Q: Which surface of the target does this minibinder cover?

A: A mostly helical face of a cyclin N-terminal domain-containing protein from Araneidae, where a patch of leucines and tyrosine lies between charged and polar side chains. All structures and outcomes here are computed, not measured.

Q: The target sequence is: MEETYADNVPIETNSDHYGFVSANITMGETYADEVPNEINHDHYRFAYDIVEKVLEIRGELNPNVPRNLPEPSNYLFTEEHASIVKSLLEKDTTYLLLMIHKLANGVYDSENYLTCRDFFVRKWKKRAYTEKSFISACASIAYVAAHFTQVNYQCGALDDVVVLIACWIGDILKRGTIDHSCW

The starting binder is: LADLPGLSPKSQEEYRKVLEMFQDFVKRVLSESDDDEDVSFLSENELMDMFIDWYEENYHDDFDDFD

A model of the two together, with the target as the first chain:
């Protein structure tokens, strides 16, 4: 008779003070358990896949994290989406790093992450919506979150950006029902 | 050079290259100024804003994702 208690205290802080430099970011298995019920799971999975792709491109994805997310039914992250993510990062990493450097001002905490995130969200929202521009925007803010997390794992940036993108998909779909040109 | 020890080797190299581009820009601004003392009053943040503006004018024309 096994006591099936979950060791739900994640003790990753005991063993990860430098695994992150060597590309070992653990994306949020416990974070999935905290997702509010109003967030569509297919949107969450799509957001997770974008962030995971950005980490992979940065060479920072932890290969030991199993994918515990349910299979999506309606909103798949495709190779075409991955190509858009790659293309954006190839073109825009210099600009992303410049703005991160300026806005973080040497302090990579939650507040400065949010400042960077909101700057890029605002810049991308000035554009007319296309699927390409949306995926590019998501890649940009996922890159910001990845960069901050590598410097300060405790800032919570990766968990935030997955939820933000998932909510953003939901908002776009609501607006698309009413007005397709809106973000 | 800012050194961010948490970054992967690939990310650290990209960050260093960007900061080297900034340093080269600052050097060019100083050498092209008619009055070096005017430029000497600019903070690093002001020089970074100038560099970002220059970068947007010279490289974002090819990308055109913001307008």
């Amino acid at each position: 008779m096994e006591e099936t208690y979950a060791d739900n205290v994640p003790i990753e802080t005991n063993s990860d003070h430098y695994g992150f430099v060597s590309a070992n970011i653990t994306m949020g298995e416990t974070y999935a358990d905290e997702v509010p019920n109003e967030i569509n799971h297919d949107h969450y999975r799509f957001a997770y896949d974008i962030v995971e792709k950005v980490l992979e491109i940065r060479g920072e994805l932890n290969p030991n994290v199993p994918r515990n997310l349910p299979e999506p039914s309606n909103y798949l992250f495709t190779e075409e989406h991955a190509s858009i993510v790659k293309s954006l990062l190839e073109k825009d990493t210099t600009y992303l790093l410049l703005m991160i450097h300026k806005l973080a001002n040497g302090v990579y905490d939650s507040e400065n992450y949010l400042t960077c995130r909101d700057f890029f969200v605002r810049k991308w929202k000035k554009r007319a919506y296309t699927e390409k521009s949306f995926i590019s925007a998501c890649a940009s803010i996922a890159y910001v979150a990845a960069h901050f997390t590598q410097v300060n794992y405790q800032c919570g940036a990766l968990d935030d950006v997955v939820v933000l993108i998932a909510c953003w998909i939901g908002d776009i779909l609501k607006r698309g029902t009413i007005d397709h040109s809106c973000w | 050079l800012a050194d961010l020890p948490g970054l992967s080797p690939k990310s650290q190299e990209e960050y260093r290259k960007v900061l080297e581009m900034f340093q080269d820009f600052v050097k060019r601004v100083l050498s092209e100024s008619d009055d070096d003392e005017d430029v000497s009053f600019l903070s690093e943040n002001e020089l970074m804003d100038m560099f970002i503006d220059w970068y947007e004018e010279n490289y974002h024309d090819d990308f055109d994702d913001f307008d």

The first round puts lysine in place of the binder's Leu7, which touches target His147 and Val151, and glutamine in place of Asp65, which grazes target Arg127. Which way does predicted affinity move?

A: Downward. The pose shifts, Lys7 meets target Gln150, and binder Leu4 loses target Tyr108 and Val151. A charge probably suits this nonpolar patch poorly, though neither mutation is isolated.

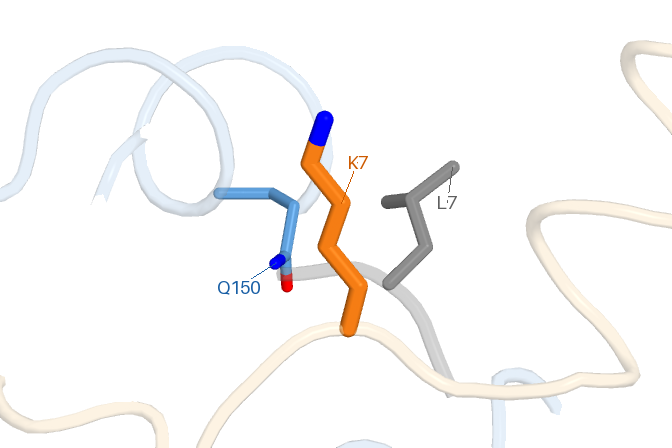
Lysine (orange) in place of Leu7 (gray) beside target Gln150 (blue), with the old binder laid onto the new pose. Here and below, any dashes link polar atoms that lie close in one sampled model; the text follows the consensus of the predictions, so the two can differ.

Q: Next come alanine in place of Val18, which contacts target Thr94, Leu97 and Leu98, and methionine in place of Leu19, against target His101. Is that affinity-enhancing, affinity-reducing or neutral?

A: Affinity-enhancing, by prediction, so this becomes the running best. Ala18 keeps only Leu97, and Met19 stays against His101. Other packing is lost too, so the contacts don't explain the gain.

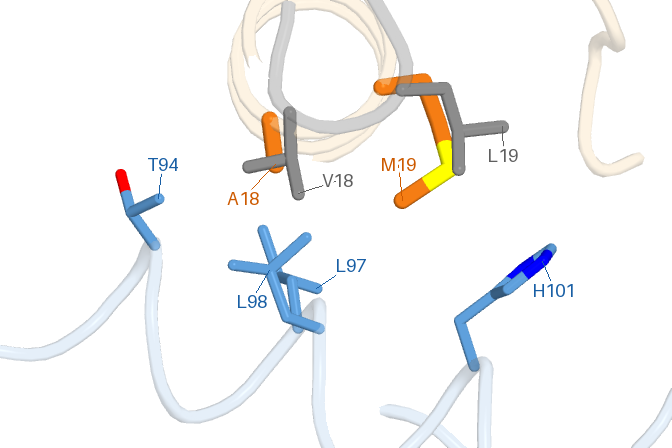
Alanine in place of Val18 and methionine in place of Leu19, with target Thr94, Leu97, Leu98 and His101.

Q: Take tryptophan in place of Glu56, which hydrogen-bonds to target Tyr95, and glutamate in place of Asp65, now without a steady partner. Should this bind worse than the running best?

A: Yes, it is predicted to be far worse. Trp56 lies against target Tyr95 and Lys123 without the hydrogen bond, Glu65 pairs with target Lys91, and the pose shifts. The bulky indole may be hard to accommodate.

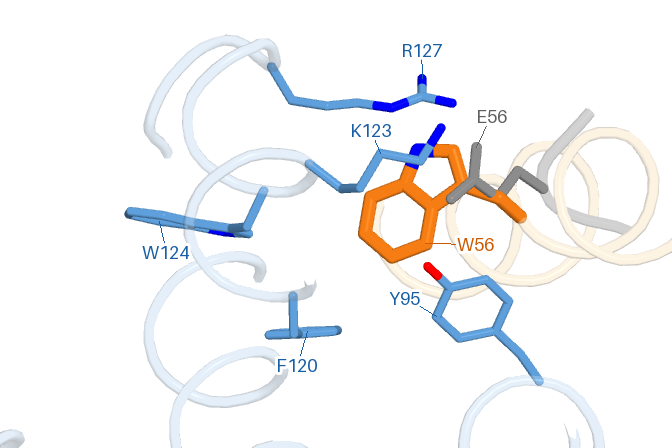
Tryptophan in place of Glu56 near target Tyr95 and Lys123, with the old binder laid onto the new pose.

Q: Is binding impaired by glutamine in place of Ser11, which hydrogen-bonds to target Glu60, plus serine in place of Met21, which brushes target Thr94?

A: Yes, impaired in the model. Ser21 still brushes Thr94. Gln11 bonds to target Glu60 and the Arg58 backbone, but binder Ser8 loses its bonds to both. The longer side chain seems to displace its neighbour.

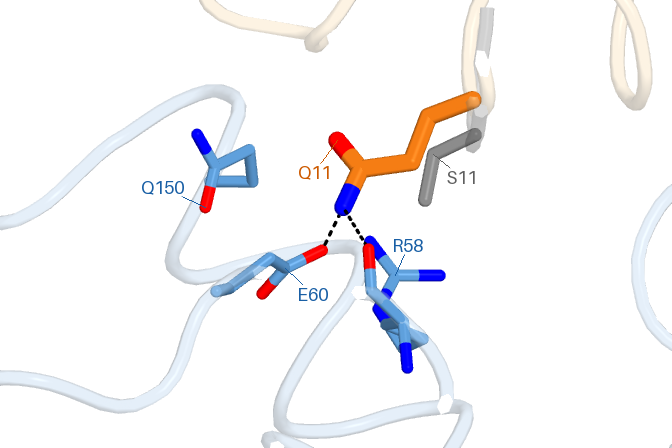
Glutamine in place of Ser11, with target Arg58, Glu60 and Gln150.

Q: Consider tyrosine in place of Asn45, which skims target Asn105, and leucine in place of Tyr55, which covers target Thr94, Tyr95 and Leu98. Does this favour binding or disfavour it?

A: Disfavours it, the prediction says. Tyr45 reaches target Lys102, but Leu55 retains only Tyr95. Leucine probably cannot span the patch as the aromatic ring does.

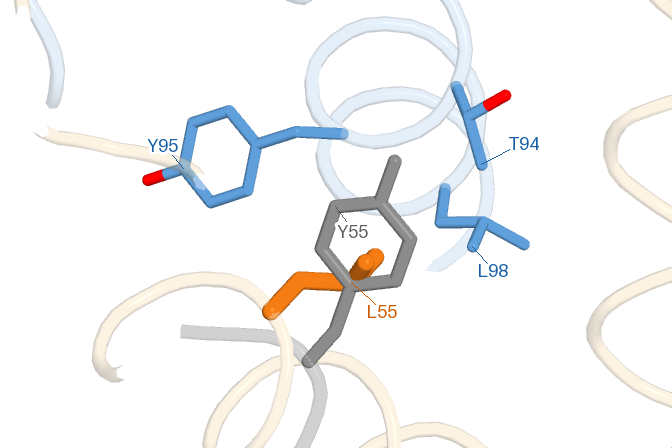
Leucine in place of Tyr55, with target Thr94, Tyr95 and Leu98.

Q: Where does affinity go with aspartate in place of Glu14, which rests on target Thr93, and threonine in place of Asp61, which has no steady contact?

A: Upward, as computed, and both mutations carry forward. Asp14 keeps Thr93, Thr61 meets target Tyr95, and binder Lys10 and Ser11 gain contacts with target Arg58. Either mutation might help the binder settle more closely.

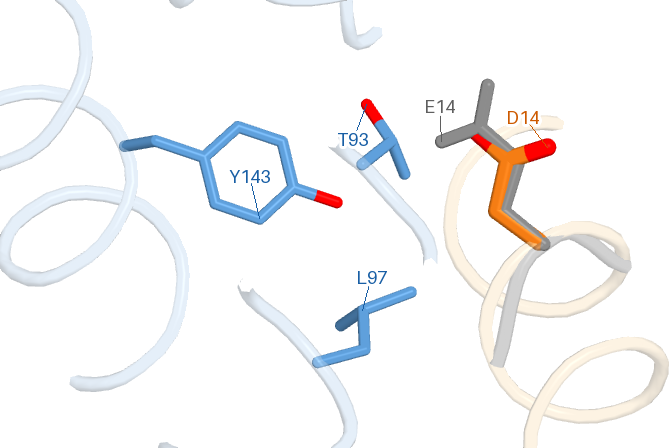
Aspartate in place of Glu14, with target Thr93, Leu97 and Tyr143.

Q: How would you classify leucine in place of Phe51, which touches target Leu98, together with leucine in place of Phe66, which lies along target Lys123 and Arg127?

A: Affinity-reducing in the prediction. Leu51 still touches Leu98, while Leu66 keeps only Arg127, and binder Thr61 and Asp62 lose packing. The smaller side chains may cover too little surface, at either position.

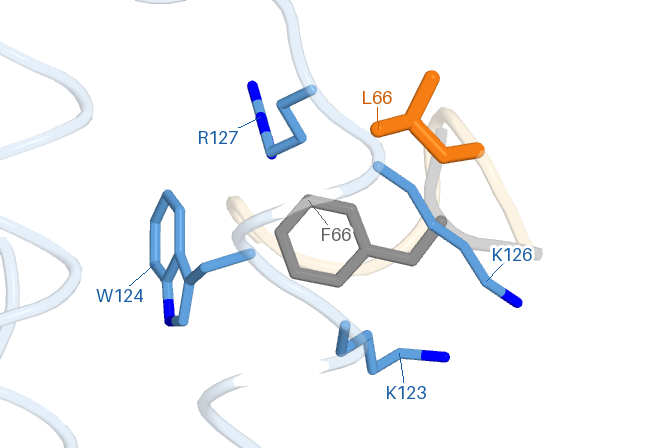
Leucine in place of Phe66, with target Lys123, Trp124 and Arg127.

Q: Now glutamate in place of Lys10, against target Ile57 and Arg58, and valine in place of Ile52, against target Leu98, Met99 and Lys102. Should we expect weaker binding?

A: Yes, expect it weaker than the running best. Glu10 only grazes target Arg58 and Gly59, and Val52 holds just Met99. Both lose packing, so this round alone cannot separate them.

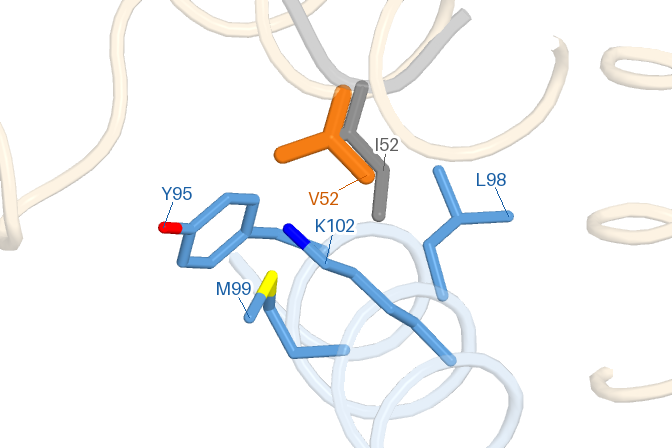
Valine in place of Ile52, with target Leu98, Met99 and Lys102.

Q: Does binding suffer with lysine in place of Met48, which contacts target Leu98 and His101, and glutamine in place of Glu56, the hydrogen-bond partner of target Tyr95?

A: No, predicted binding is preserved, and the running best stands. Lys48 touches target His101 and Lys102 and bonds to Asn105. Gln56 leans on Tyr95 without the hydrogen bond, suggesting that bond is dispensable or compensated.

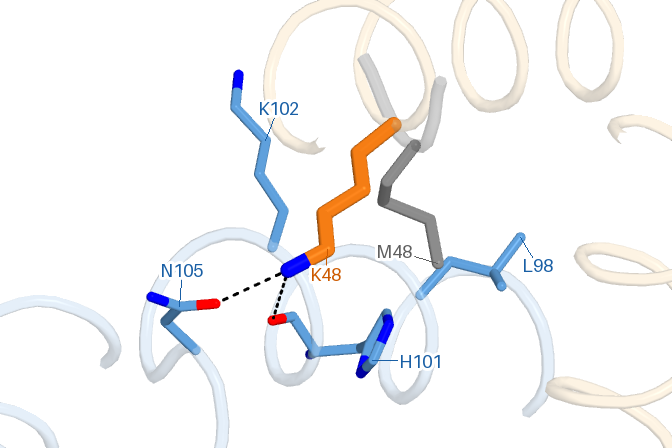
Lysine in place of Met48, with target Leu98, His101, Lys102 and Asn105.

Q: Is binding favoured or disfavoured by histidine in place of Asn45, at the edge of target Asn105, with valine again in place of Ile52, on target Leu98, Met99 and Lys102?

A: Neither, it seems from the model, so the pair is not kept. His45 hardly reaches the target, and Val52 again holds only Met99. Valine looks tolerable, which points to glutamate in place of Lys10 as the likelier cause of the earlier loss.

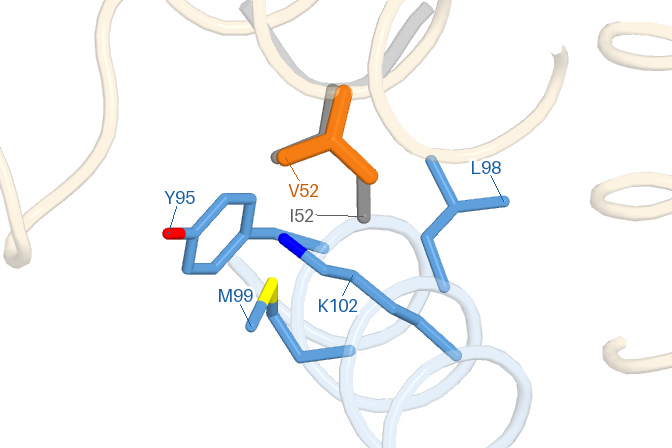
Valine in place of Ile52, with target Tyr95, Leu98, Met99 and Lys102.

Q: Which direction does affinity take with lysine in place of Glu56, bonded to target Tyr95, and aspartate in place of His60, which just reaches target Lys91?

A: Upward in the prediction, giving a new running best. Lys56 rests on Tyr95, Asp60 forms a salt bridge with Lys91, and binder Phe63 and Phe66 gain target Leu88 and Phe120, respectively. The charge pair plausibly steadies the binder's tail, though both mutations may contribute.

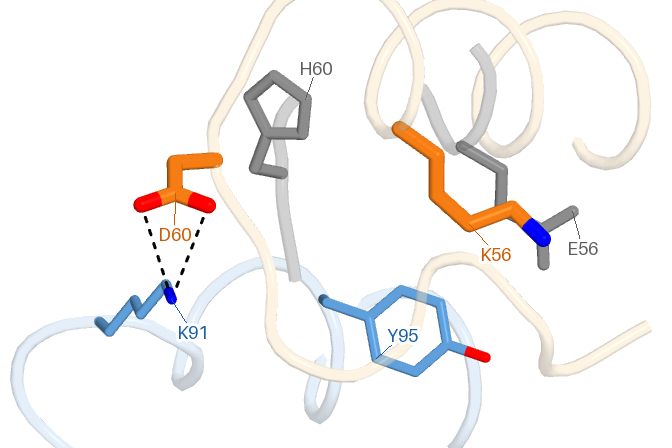
Lysine in place of Glu56 and aspartate in place of His60, with target Lys91 and Tyr95.

Q: Classify phenylalanine in place of Leu7, which touches target His147, with lysine in place of Asp53, which has no lasting contact.

A: Neutral, as modelled, and not carried forward. Phe7 adds target Gln150 and Val151, while Lys53 finds no partner. Binder Leu4 loses target Tyr108, and binder Ser8 loses a bond to target Glu60, perhaps cancelling the gain.

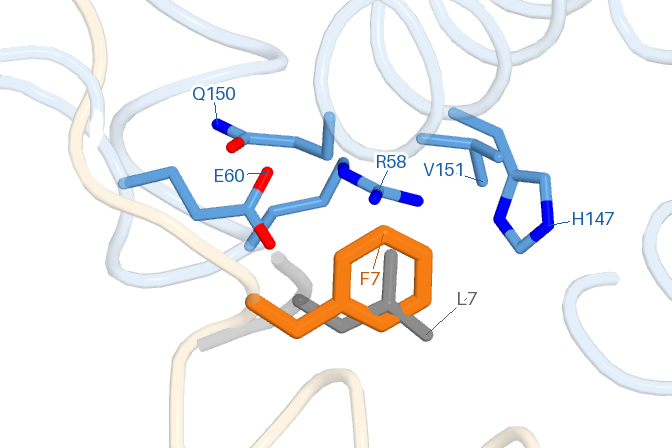
Phenylalanine in place of Leu7, with target His147, Gln150 and Val151.

Q: Suppose phenylalanine in place of Leu7, on target His147, comes with serine in place of Asp49, which forms a salt bridge with target Lys102. Should that bind worse?

A: No, it is predicted to bind about like the running best, which stays. Phe7 makes the same trade, while Ser49 hydrogen-bonds to Lys102 and binder Asn45 bonds to that lysine's backbone. Neutral polar contacts can apparently replace this salt bridge.

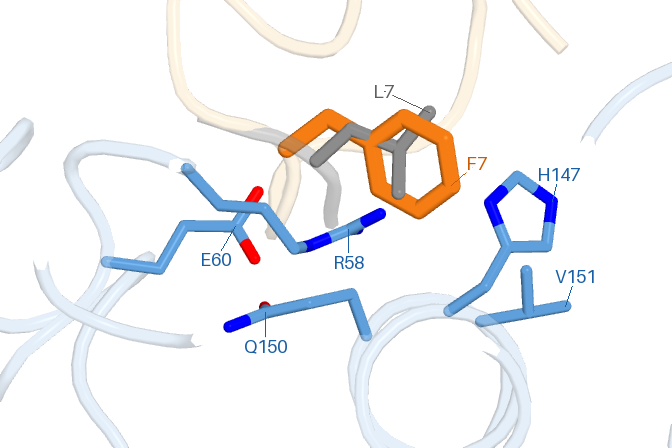
Phenylalanine in place of Leu7, with target Arg58, Glu60, His147, Gln150 and Val151.

Q: Is binding impaired by methionine in place of Leu1, which has no steady contact, and tyrosine in place of Thr61, now skimming target Lys91 and Asp92?

A: Yes, severely, according to the prediction. Met1 grazes target His101, Tyr61 presses on Asp92, and binder Phe63 loses target Leu88. The added ring may disturb the tail, though these modest changes hardly explain so large a drop.

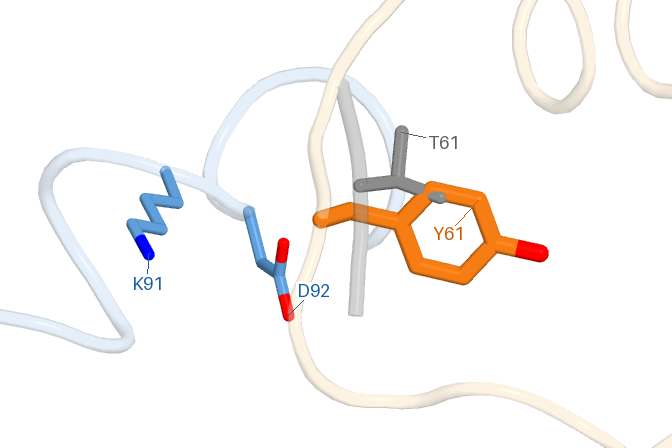
Tyrosine in place of Thr61, with target Lys91 and Asp92.

Q: Next are methionine in place of Asp60, paired with target Lys91, and leucine in place of Phe63, nestled among target Leu88, Asp92, Tyr95, Leu96, Phe120 and Trp124. Does that favour binding or disfavour it?

A: Disfavours it, as computed. Met60 cannot make the salt bridge, Leu63 trades Phe120 and Trp124 for target Ser140, and binder Asp62 loses packing. Both charge pairing and aromatic contact may matter.

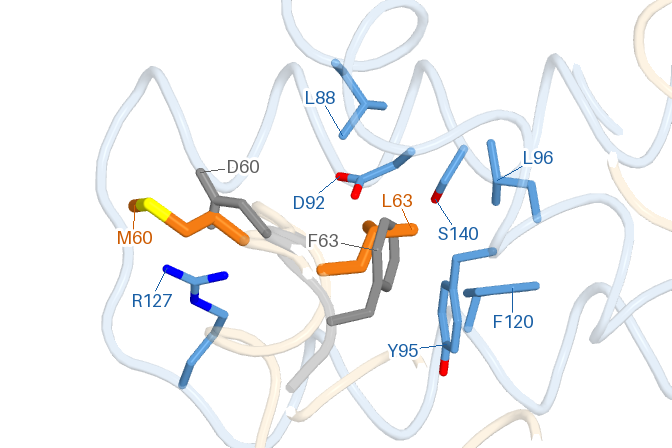
Leucine in place of Phe63 and methionine in place of Asp60, with target Leu88, Asp92, Tyr95, Leu96 and Phe120.

Q: How does affinity move with lysine in place of Ser11, bonded to target Glu60 and the Arg58 backbone, and arginine in place of Asn45, which skims target Asn105?

A: Sharply downward in the model. Arg45 remains peripheral. Lys11 lies against Arg58 without pairing with Glu60, and binder Ser8 loses backbone-mediated bonds to both. As with glutamine, a long side chain probably crowds this site.

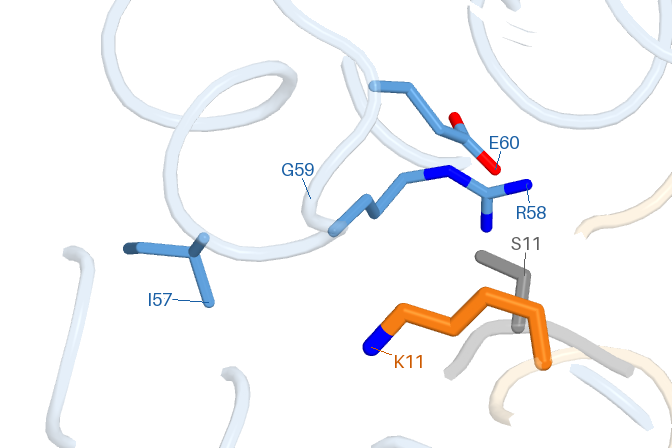
Lysine in place of Ser11, with target Ile57, Arg58, Gly59 and Glu60.

Q: Is methionine in place of the unengaged Leu1, with alanine in place of Ser11, the partner of target Arg58 and Glu60, enhancing, reducing or neutral?

A: Neutral for predicted affinity, leaving the running best unchanged. Met1 has no steady contact, and Ala11 gives up the serine's bonds while binder Ser8 keeps its own. Smallness seems to matter more here than hydrogen bonding. Tolerance of Met1 also implicates Tyr61 in the earlier drop.

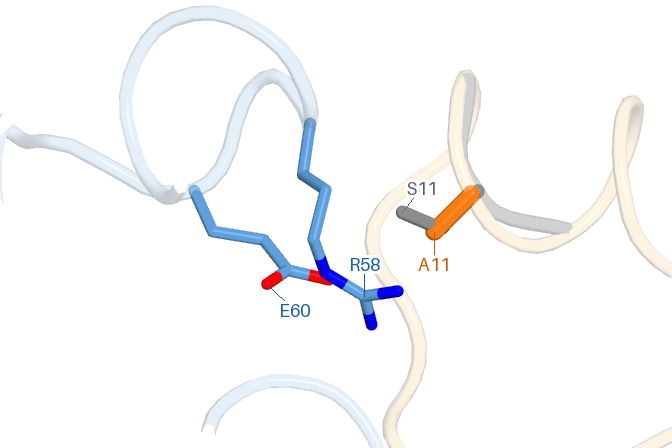
Alanine in place of Ser11, with target Arg58 and Glu60.

Q: Which design is best overall?

A: The one from round eleven, carrying Asp14, Ala18, Met19, Lys56, Asp60 and Thr61. It is predicted to bind far better than the start, with a confidently modelled interface.

Its sequence is: LADLPGLSPKSQEDYRKAMEMFQDFVKRVLSESDDDEDVSFLSENELMDMFIDWYKENYDTDFDDFD

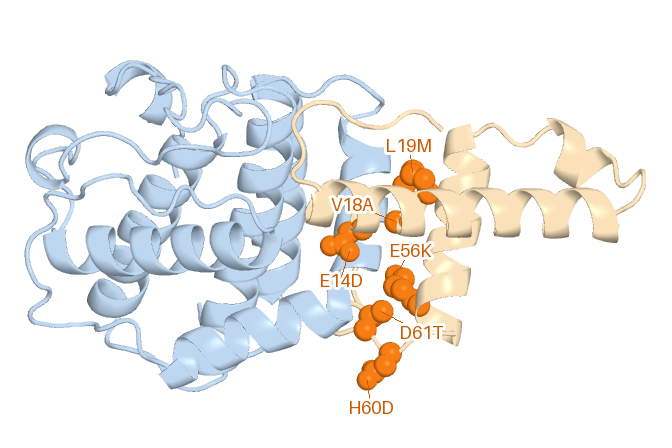
The final complex, with the target pale blue, the binder pale orange and the side chains that differ from the start as orange spheres.

Q: So what does this target want from a binder?

A: Near the binder's N-terminus, the predictions favour nonpolar residues at positions 4 and 7, Ser8 bonded to target Arg58 and Glu60, lysine at 10 and a small residue at 11.

In the middle, binder Tyr15, Ala18 and Met19 on the first helix meet target Leu97 and His101. On the third helix, Phe51, a branched nonpolar residue at 52 and Tyr55 cover the patch around target Leu98. In the tail, the predictions favour an acid at 60 facing target Lys91, and aromatic rings at 63 and 66 against target Phe120 and Trp124.

They argue against lysine at binder position 7, glutamate at 10, long side chains at 11, bulky rings at 56 or 61, and shrinking the interface aromatics to leucine. Since the mutations come in pairs, each single-position preference remains an inference.